Target, the transcriptional regulator WhiB from Actinopolyspora mortivallis: MDTMSTDWQHRASCRDQDPELFFPVSEVGPGAQQVQRAKAVCASCPVRSECLAYAQSHGLDFGIFGGMTPDERRKSARRARRSTASNGAQSSTARQ

Starting design, an 82-residue minibinder: SEVERLDRFLDEYPFSEDQRELVDFIRRILRELPPETRDVVARIFRKYLKHAIENRELDPEKLKRYFGSVVEGVLFMSPPPQ

Folding the sequences together gives this model.
């Protein structure tokens, strides 16, 4: 019941990093390298998926959470629509 | 310190009336944060403000969302204040 609330935060790999790493001012040029560094930290994080779900449920529109940029999280929402269609594909209905 | 640098910047830069609530929001946040987190948050806020000014994209609503995400992320990386 409460296993997925905030207990998982203590296990996050980002807790050992400078928080600025996850808030690049730009995703292009020098910012692209910062984004890749932040993603690498998240890739080794044992609670990466919980972090992503937290960011999406709280509507966090900035920063790198769960290894995804804000734009990638928006695209993930569109892909979740496609994934839901394949999971629940028991009717010939169109898109949702 | 980075808090002092940000505070001075907030006083000296000619923010418009639309941006006044943002300035007050920033100062309230910094006072409520755990002391060990204030310098890093102030550095992030000041860096982003300077970037937004250089690109003529100083939008108070967008900045509030950015700063809220920063605060949530920094608190996520710190022990709970309670």
């Amino acid at each position: 019941m409460d296993t997925m609330s905030t207990d998982w935060q203590h296990r996050a790999s980002c807790r050992d990093q400078d928080p600025e790493l996850f808030f690049p001012v730009s995703e292009v040029g020098p910012g692209a390298q910062q984004v890749q560094r932040a993603k690498a930290v998240c890739a080794s994080c044992p609670v990466r998926s919980e972090c992503l779900a937290y960011a999406q449920s709280h509507g966090l529109d900035f920063g790198i959470f769960g290894g995804m940029t804000p734009d990638e999280r928006r695209k993930s929402a569109r892909r979740a629509r496609r994934s839901t269609a394949s999971n629940g594909a028991q009717s010939s209905t169109a898109r949702q | 310190s980075e808090v002092e640098r940000l505070d001075r910047f907030l006083d000296e830069y000619p923010f418009s009336e639309d941006q006044r609530e943002l300035v007050d929001f920033i100062r309230r946040i910094l006072r409520e944060l755990p002391p060990e987190t204030r310098d890093v948050v102030a550095r992030i806020f000041r860096k982003y403000l300077k970037h937004a000014i250089e690109n003529r994209e100083l939008d108070p609503e967008k900045l509030k969302r950015y700063f809220g995400s920063v605060v949530e992320g920094v608190l996520f990386m710190s022990p709970p204040p309670q």

The site on WhiB combined a nonpolar surface, including W8, C14, P19, F22, F23, V25, Y54, L60 and F62, with the acidic residues D18, E20 and D61. The binder faced it with helices 3 and 4. Binder R43 formed salt bridges with target D18 and E20, K47 with E20, and R65 with D61. All structures and outcomes were computed, not measured, and each effect came from comparing predicted interfaces.

The first step was E72Y, in helix 4, where the glutamate hydrogen-bonded to target Y54 and lay against Y54 and L60. The edit left the predicted stability of the complex about unchanged and was not kept. The tyrosine made a backbone hydrogen bond with Y54 and touched Y54, H58 and L60. Its wider contact may have been offset by the loss of the glutamate's interaction.

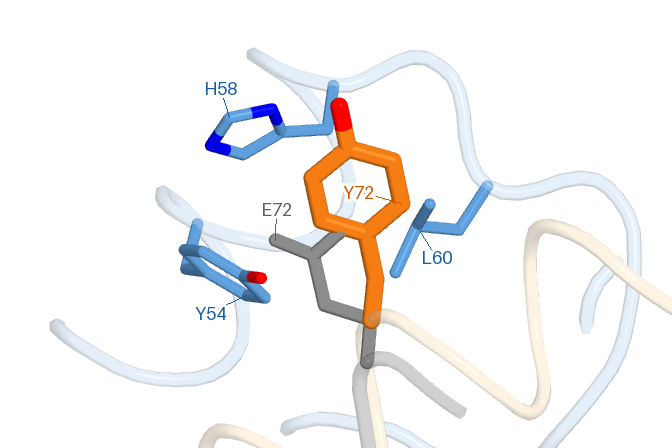
E72Y beside target Y54, H58 and L60, with the old side chain in gray, the new one in orange and target residues in blue. In every panel, a dashed line is a polar contact in that particular model; the text goes by what most predictions agree on, which may be fewer bonds.

The next step, F76M, replaced a helix 4 phenylalanine that rested on target W8, Q9 and C14. The variant was predicted to bind more strongly than the starting design and became the best design so far. Methionine retained W8 and Q9, gave up C14 and reached Y54 and F65. A flexible nonpolar chain probably fitted among these aromatic residues better than a rigid ring.

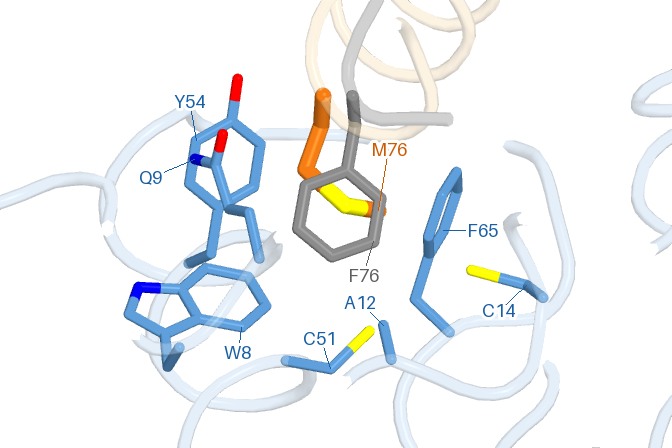
F76M among target W8, Q9, C14, Y54 and F65.

F9L changed a helix 1 residue that made no lasting contact with the target. Following the edit, the modelled complex was about equally stable, and F9 was retained. The leucine also stayed clear of WhiB.

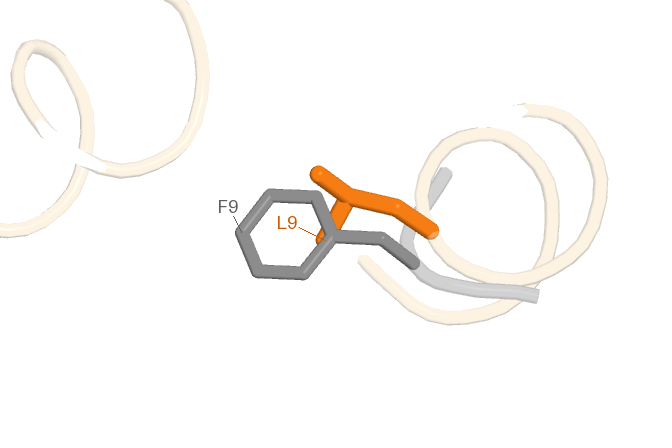
F9L, with no target residue near enough to be drawn.

M77Y altered the helix 4 methionine that contacted target C14, P19, F22 and F65. The predicted effect was weaker binding, and the edit was dropped. The tyrosine hydrogen-bonded to the backbone of target I64 and kept C14, F22 and F65, but lost P19. The new bond apparently did not make up for placing a stiff, polar-tipped ring where methionine had fitted.

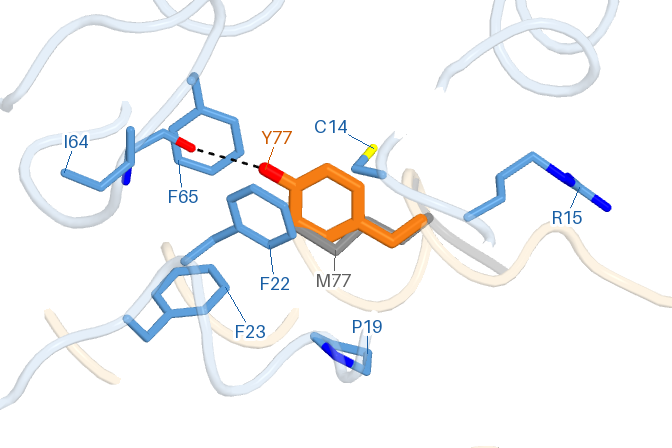
M77Y near target C14, P19, F22, I64 and F65.

E72Y was then tried in the design carrying M76, where the glutamate touched target L60 and made hydrogen bonds with Y54, one involving backbone. Computationally, this binder compared favorably with the best design so far, and Y72 was carried forward. The tyrosine kept the backbone bond and lay against Y54, H58 and L60, as in the first step. Because M76 also touched Y54, the two side chains may have enclosed that ring together, which could explain why the same edit now helped.

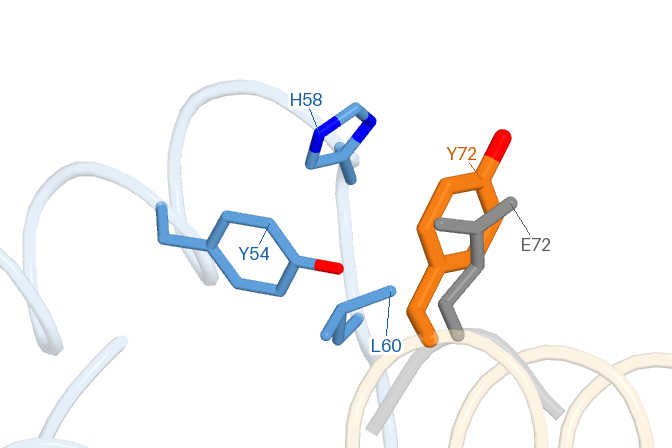
E72Y in the M76 design, beside target Y54, H58 and L60.

V70I/P80D changed a helix 4 valine that touched target F23 and a loop proline with no consistent target contact. The pair appeared unfavorable to predicted binding and was discarded. I70 reached both F23 and F62, while D80 found no partner. Binder K62 and R65 lost contact with target F62, and binder Y66 lost its hydrogen bond to the F23 backbone. This step alone could not separate the two edits.

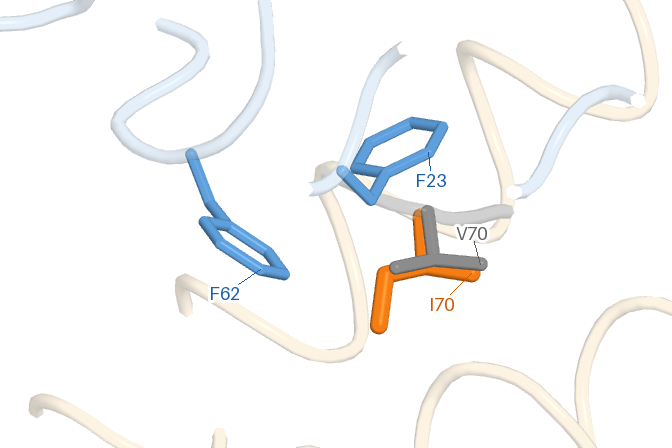
V70I beside target F23 and F62.

Y66R replaced that helix 4 tyrosine, which both bonded to the backbone of target F23 and leaned on F62. Modelled stability was essentially unchanged, so the edit was not kept. Arginine preserved the F62 contact but not the hydrogen bond. Nearby, binder Y48 gained F62 and binder H51 bonded to the V25 backbone, while binder K62 and R65 lost F62. These gains and losses may have cancelled.

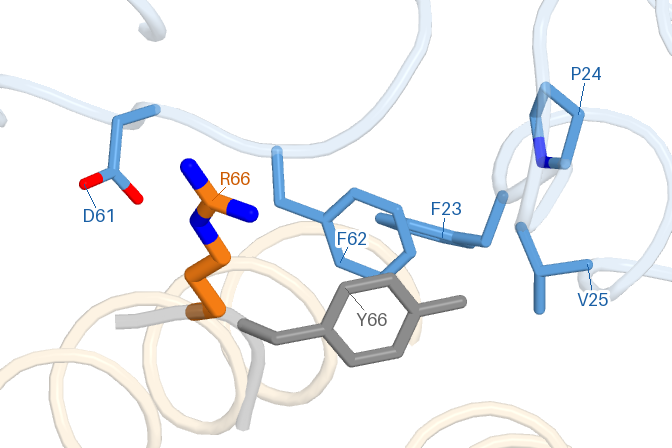
Y66R near target F23, P24, V25, D61 and F62.

Y48Q/Y66R combined the same edit at position 66 with replacement of a helix 3 tyrosine that touched target V25. The variant was predicted to bind more strongly than the best design so far, and both edits were kept. Q48 contacted V25 and F62 and hydrogen-bonded to the F23 backbone, while R66 lay against F62. The glutamine thus seemed to take over the bond that Y66 had supplied. Since Y66R alone was neutral, Q48 probably made the difference, although it was not tested without R66.

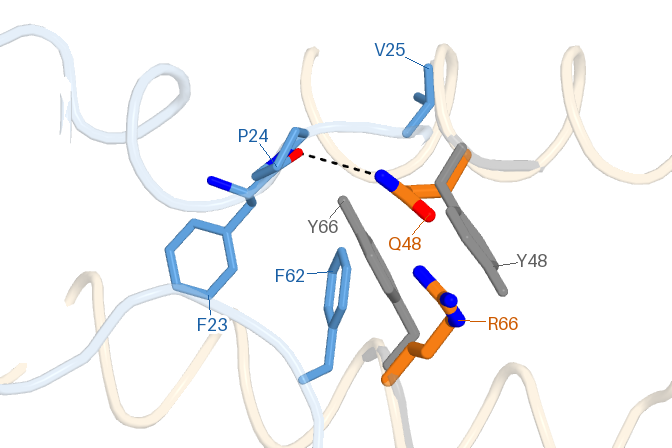
Y48Q/Y66R around target F23, P24, V25 and F62.

V40I enlarged a helix 3 valine resting on target P19. The predicted complex was about as stable as before, and V40 stayed. Isoleucine touched only the same proline, so its extra carbon apparently found little more surface to cover.

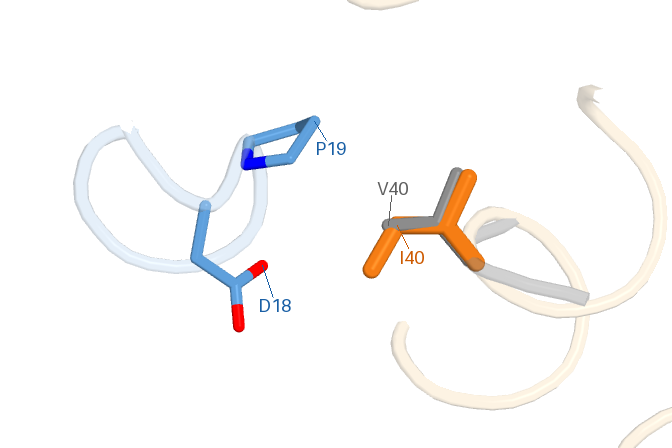
V40I beside target D18 and P19.

S78L altered a serine in the loop after helix 4 that had no persistent contact with WhiB. The predicted effect was much weaker binding, and the edit was rejected. Leucine only grazed target R15, while binder P79 lost target Q9 and H10 and binder I44 lost P19. The larger side chain may have displaced the loop without offering useful contact in return.

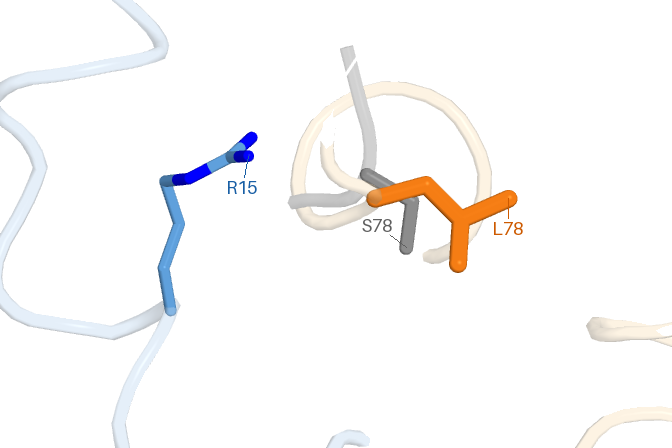
S78L near target R15.

N55Q lengthened a helix 3 side chain that did not engage the target. Computationally, the variant bound comparably to the best design so far and was not adopted. The glutamine was likewise out of contact.

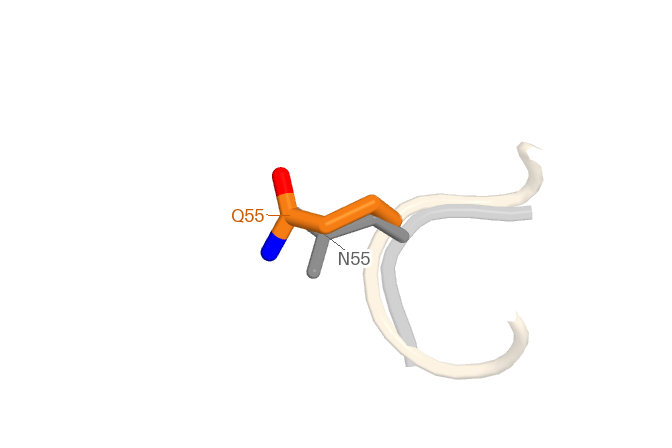
N55Q, with no target residue within drawing range.

V70I was next tested alone, at a point when the valine touched both target F23 and F62. It appeared inconsequential for predicted binding, and V70 was retained. Isoleucine met the same rings, suggesting that either branched side chain suited the position. This cast suspicion on P80D in the earlier pair, though the surrounding design had since changed.

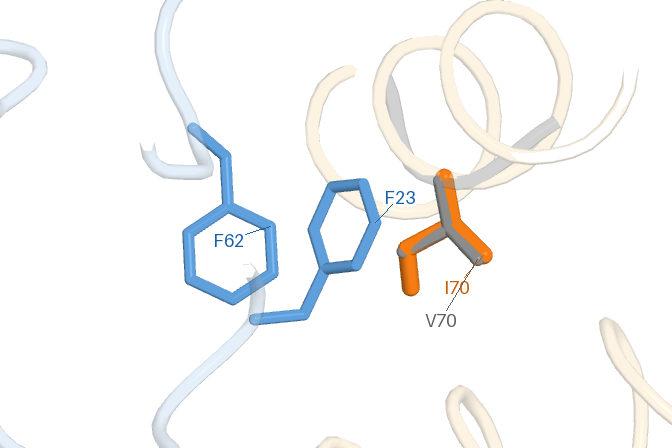
V70I on its own, beside target F23 and F62.

S69A/P80D changed a helix 4 serine, which hydrogen-bonded to the backbone of target D61 and touched F62, and the loop proline, which now brushed target H10. The pair greatly destabilized the modelled complex and was dropped. A69 contacted L60 and F62 but could not make the side-chain hydrogen bond. D80 engaged nothing, and binder P79 lost H10. Either the missing bond or a loosened loop could have been responsible.

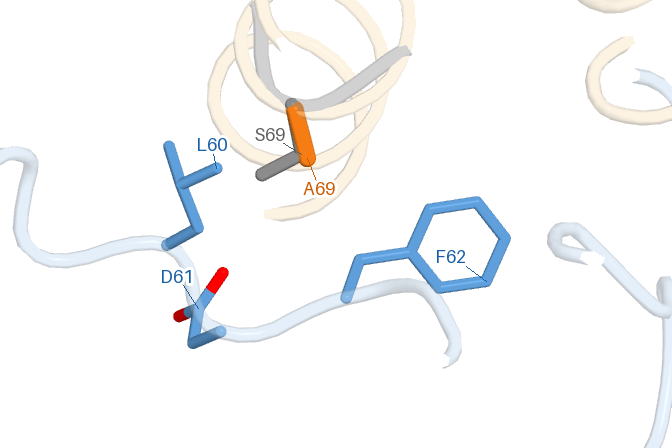
S69A near target L60, D61 and F62.

V74F replaced a helix 4 valine that lay only lightly against target P19. The variant was predicted to bind far less strongly than the best design so far and was set aside. The phenylalanine made fuller contact with P19, but binder I44 lost that residue and Q48 lost its bond to the F23 backbone. The ring probably crowded the contacts made by helix 3.

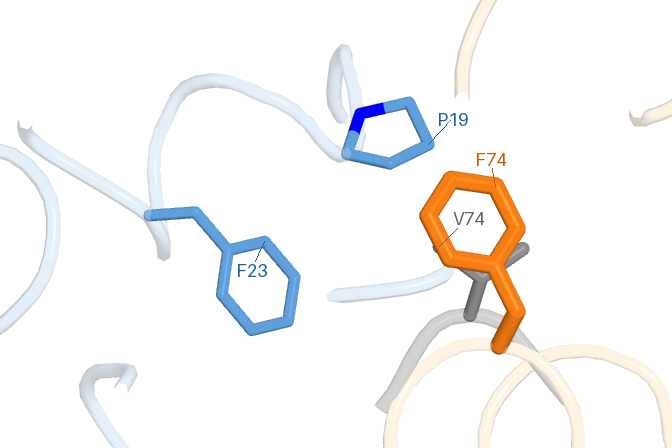
V74F beside target P19 and F23.

Y72E restored the original glutamate in place of the tyrosine that contacted target Y54, H58 and L60. Following this reversal, the predicted complex was far less stable, and Y72 remained. The glutamate touched only L60, with none of its earlier hydrogen bonding to Y54. Together with the two E72Y steps, this suggested that the value of the ring depended on the rest of the interface.

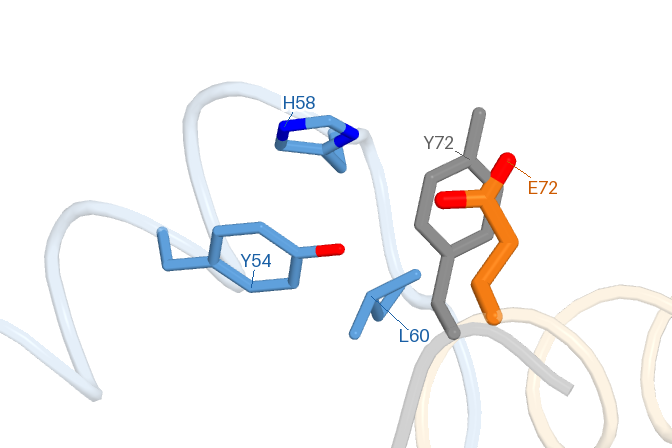
Y72E beside target Y54, H58 and L60.

R65Y exchanged the helix 4 arginine that formed a salt bridge with target D61. The computed effect was much weaker binding, so R65 was kept. Tyrosine made only marginal contact with D61, and a new hydrogen bond from binder S69 to that residue did not compensate. Loss of the charge pair was the likely cause.

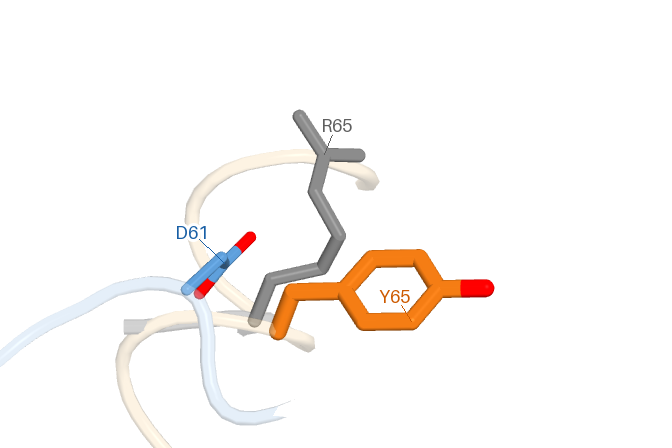
R65Y near target D61.

D39E lengthened an acidic helix 3 residue that had no regular partner on the target. Computationally, binding was comparable to that of the best design so far, and the edit was not taken up. The glutamate kept the charge and also remained outside the interface.

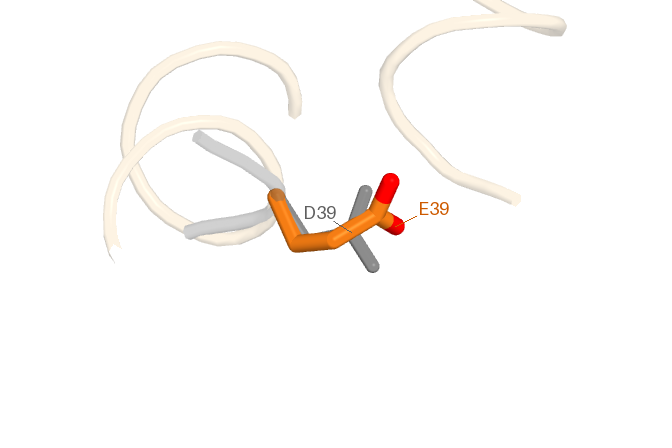
D39E, with no target residue close enough to be shown.

R66L replaced the arginine lying against target F62. The edit appeared strongly unfavorable to predicted binding and was discarded. Leucine still touched F62, but binder Q48 and V70 lost that ring, despite gains between binder K62 and F62 and between Q48 and the P24 backbone. Tyrosine and arginine had performed alike here, so charge alone was an unlikely explanation. A long side chain with a flat, polar end may have supported the arrangement around F62 better than a short, branched one.

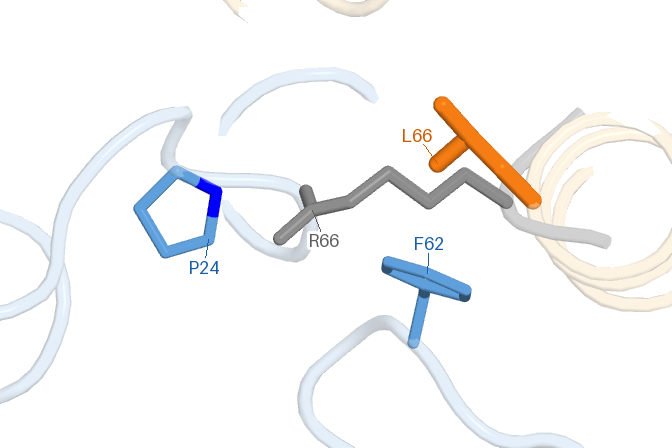
R66L near target P24 and F62.

S69A/V70I changed the serine bonded to the backbone of target D61 and the valine touching F23 and F62. The modelled stability of the complex stayed about the same, and neither edit was kept. A69 lost the hydrogen bond but contacted L60 and F62, while I70 retained both rings. The serine's bond therefore seemed dispensable, leaving P80D, never tested alone, as the probable liability in both pairs that contained it.

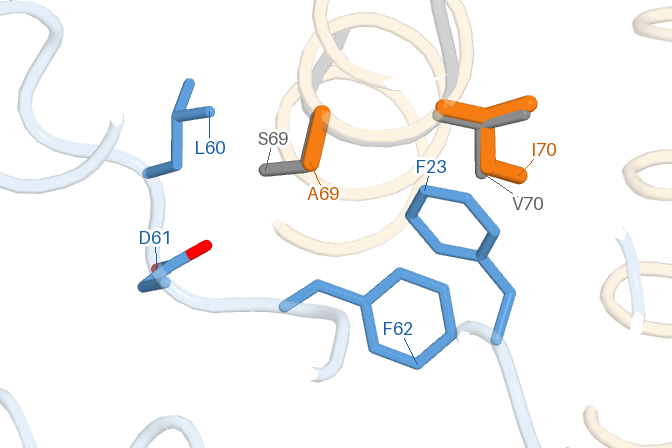
S69A/V70I near target F23, L60, D61 and F62.

The best design overall carried Y48Q/Y66R/E72Y/F76M. It was predicted to bind far better than the starting design, and its interface was modelled with confidence.

Final design: SEVERLDRFLDEYPFSEDQRELVDFIRRILRELPPETRDVVARIFRKQLKHAIENRELDPEKLKRRFGSVVYGVLMMSPPPQ

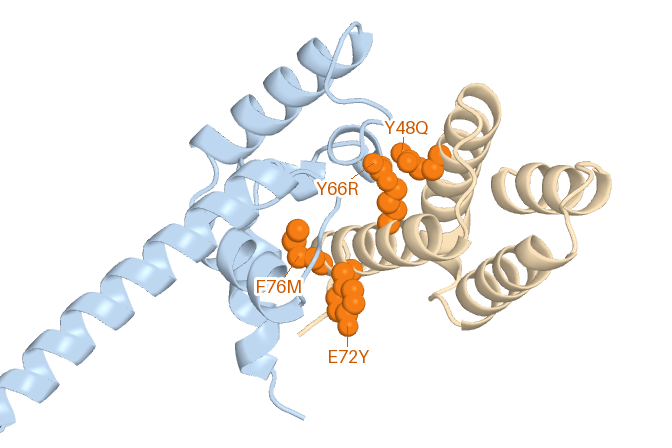
The whole final complex, with the target in pale blue, the binder in pale orange and the side chains that differ from the start as orange spheres.

The predictions favored a binder that covered the nonpolar surface of WhiB with closely fitting side chains. On helix 4, this meant flexible methionines at 76 and 77, the first against target W8, Y54 and F65 and the second against C14, P19 and F22, together with tyrosine at 72 across Y54, H58 and L60. Around target F23 and F62, they favored glutamine at 48 to bond to the F23 backbone, paired with arginine at 66. Valine or isoleucine served at 40 and 70, and alanine could replace serine at 69, at least alongside I70. Arginine was preferred at 65, opposite target D61. Binder R43 and K47, paired with the acidic D18 and E20 patch, and I44, against P19 and F23, also carried the interface but were not varied.

The predictions disfavored aromatic rings at 74 and 77, leucine at 66 or 78, a return to glutamate at 72, loss of the positive charge at 65 and, less certainly, aspartate in place of P80. Conservative edits away from the interface, at 9, 39 and 55, offered no computed gain.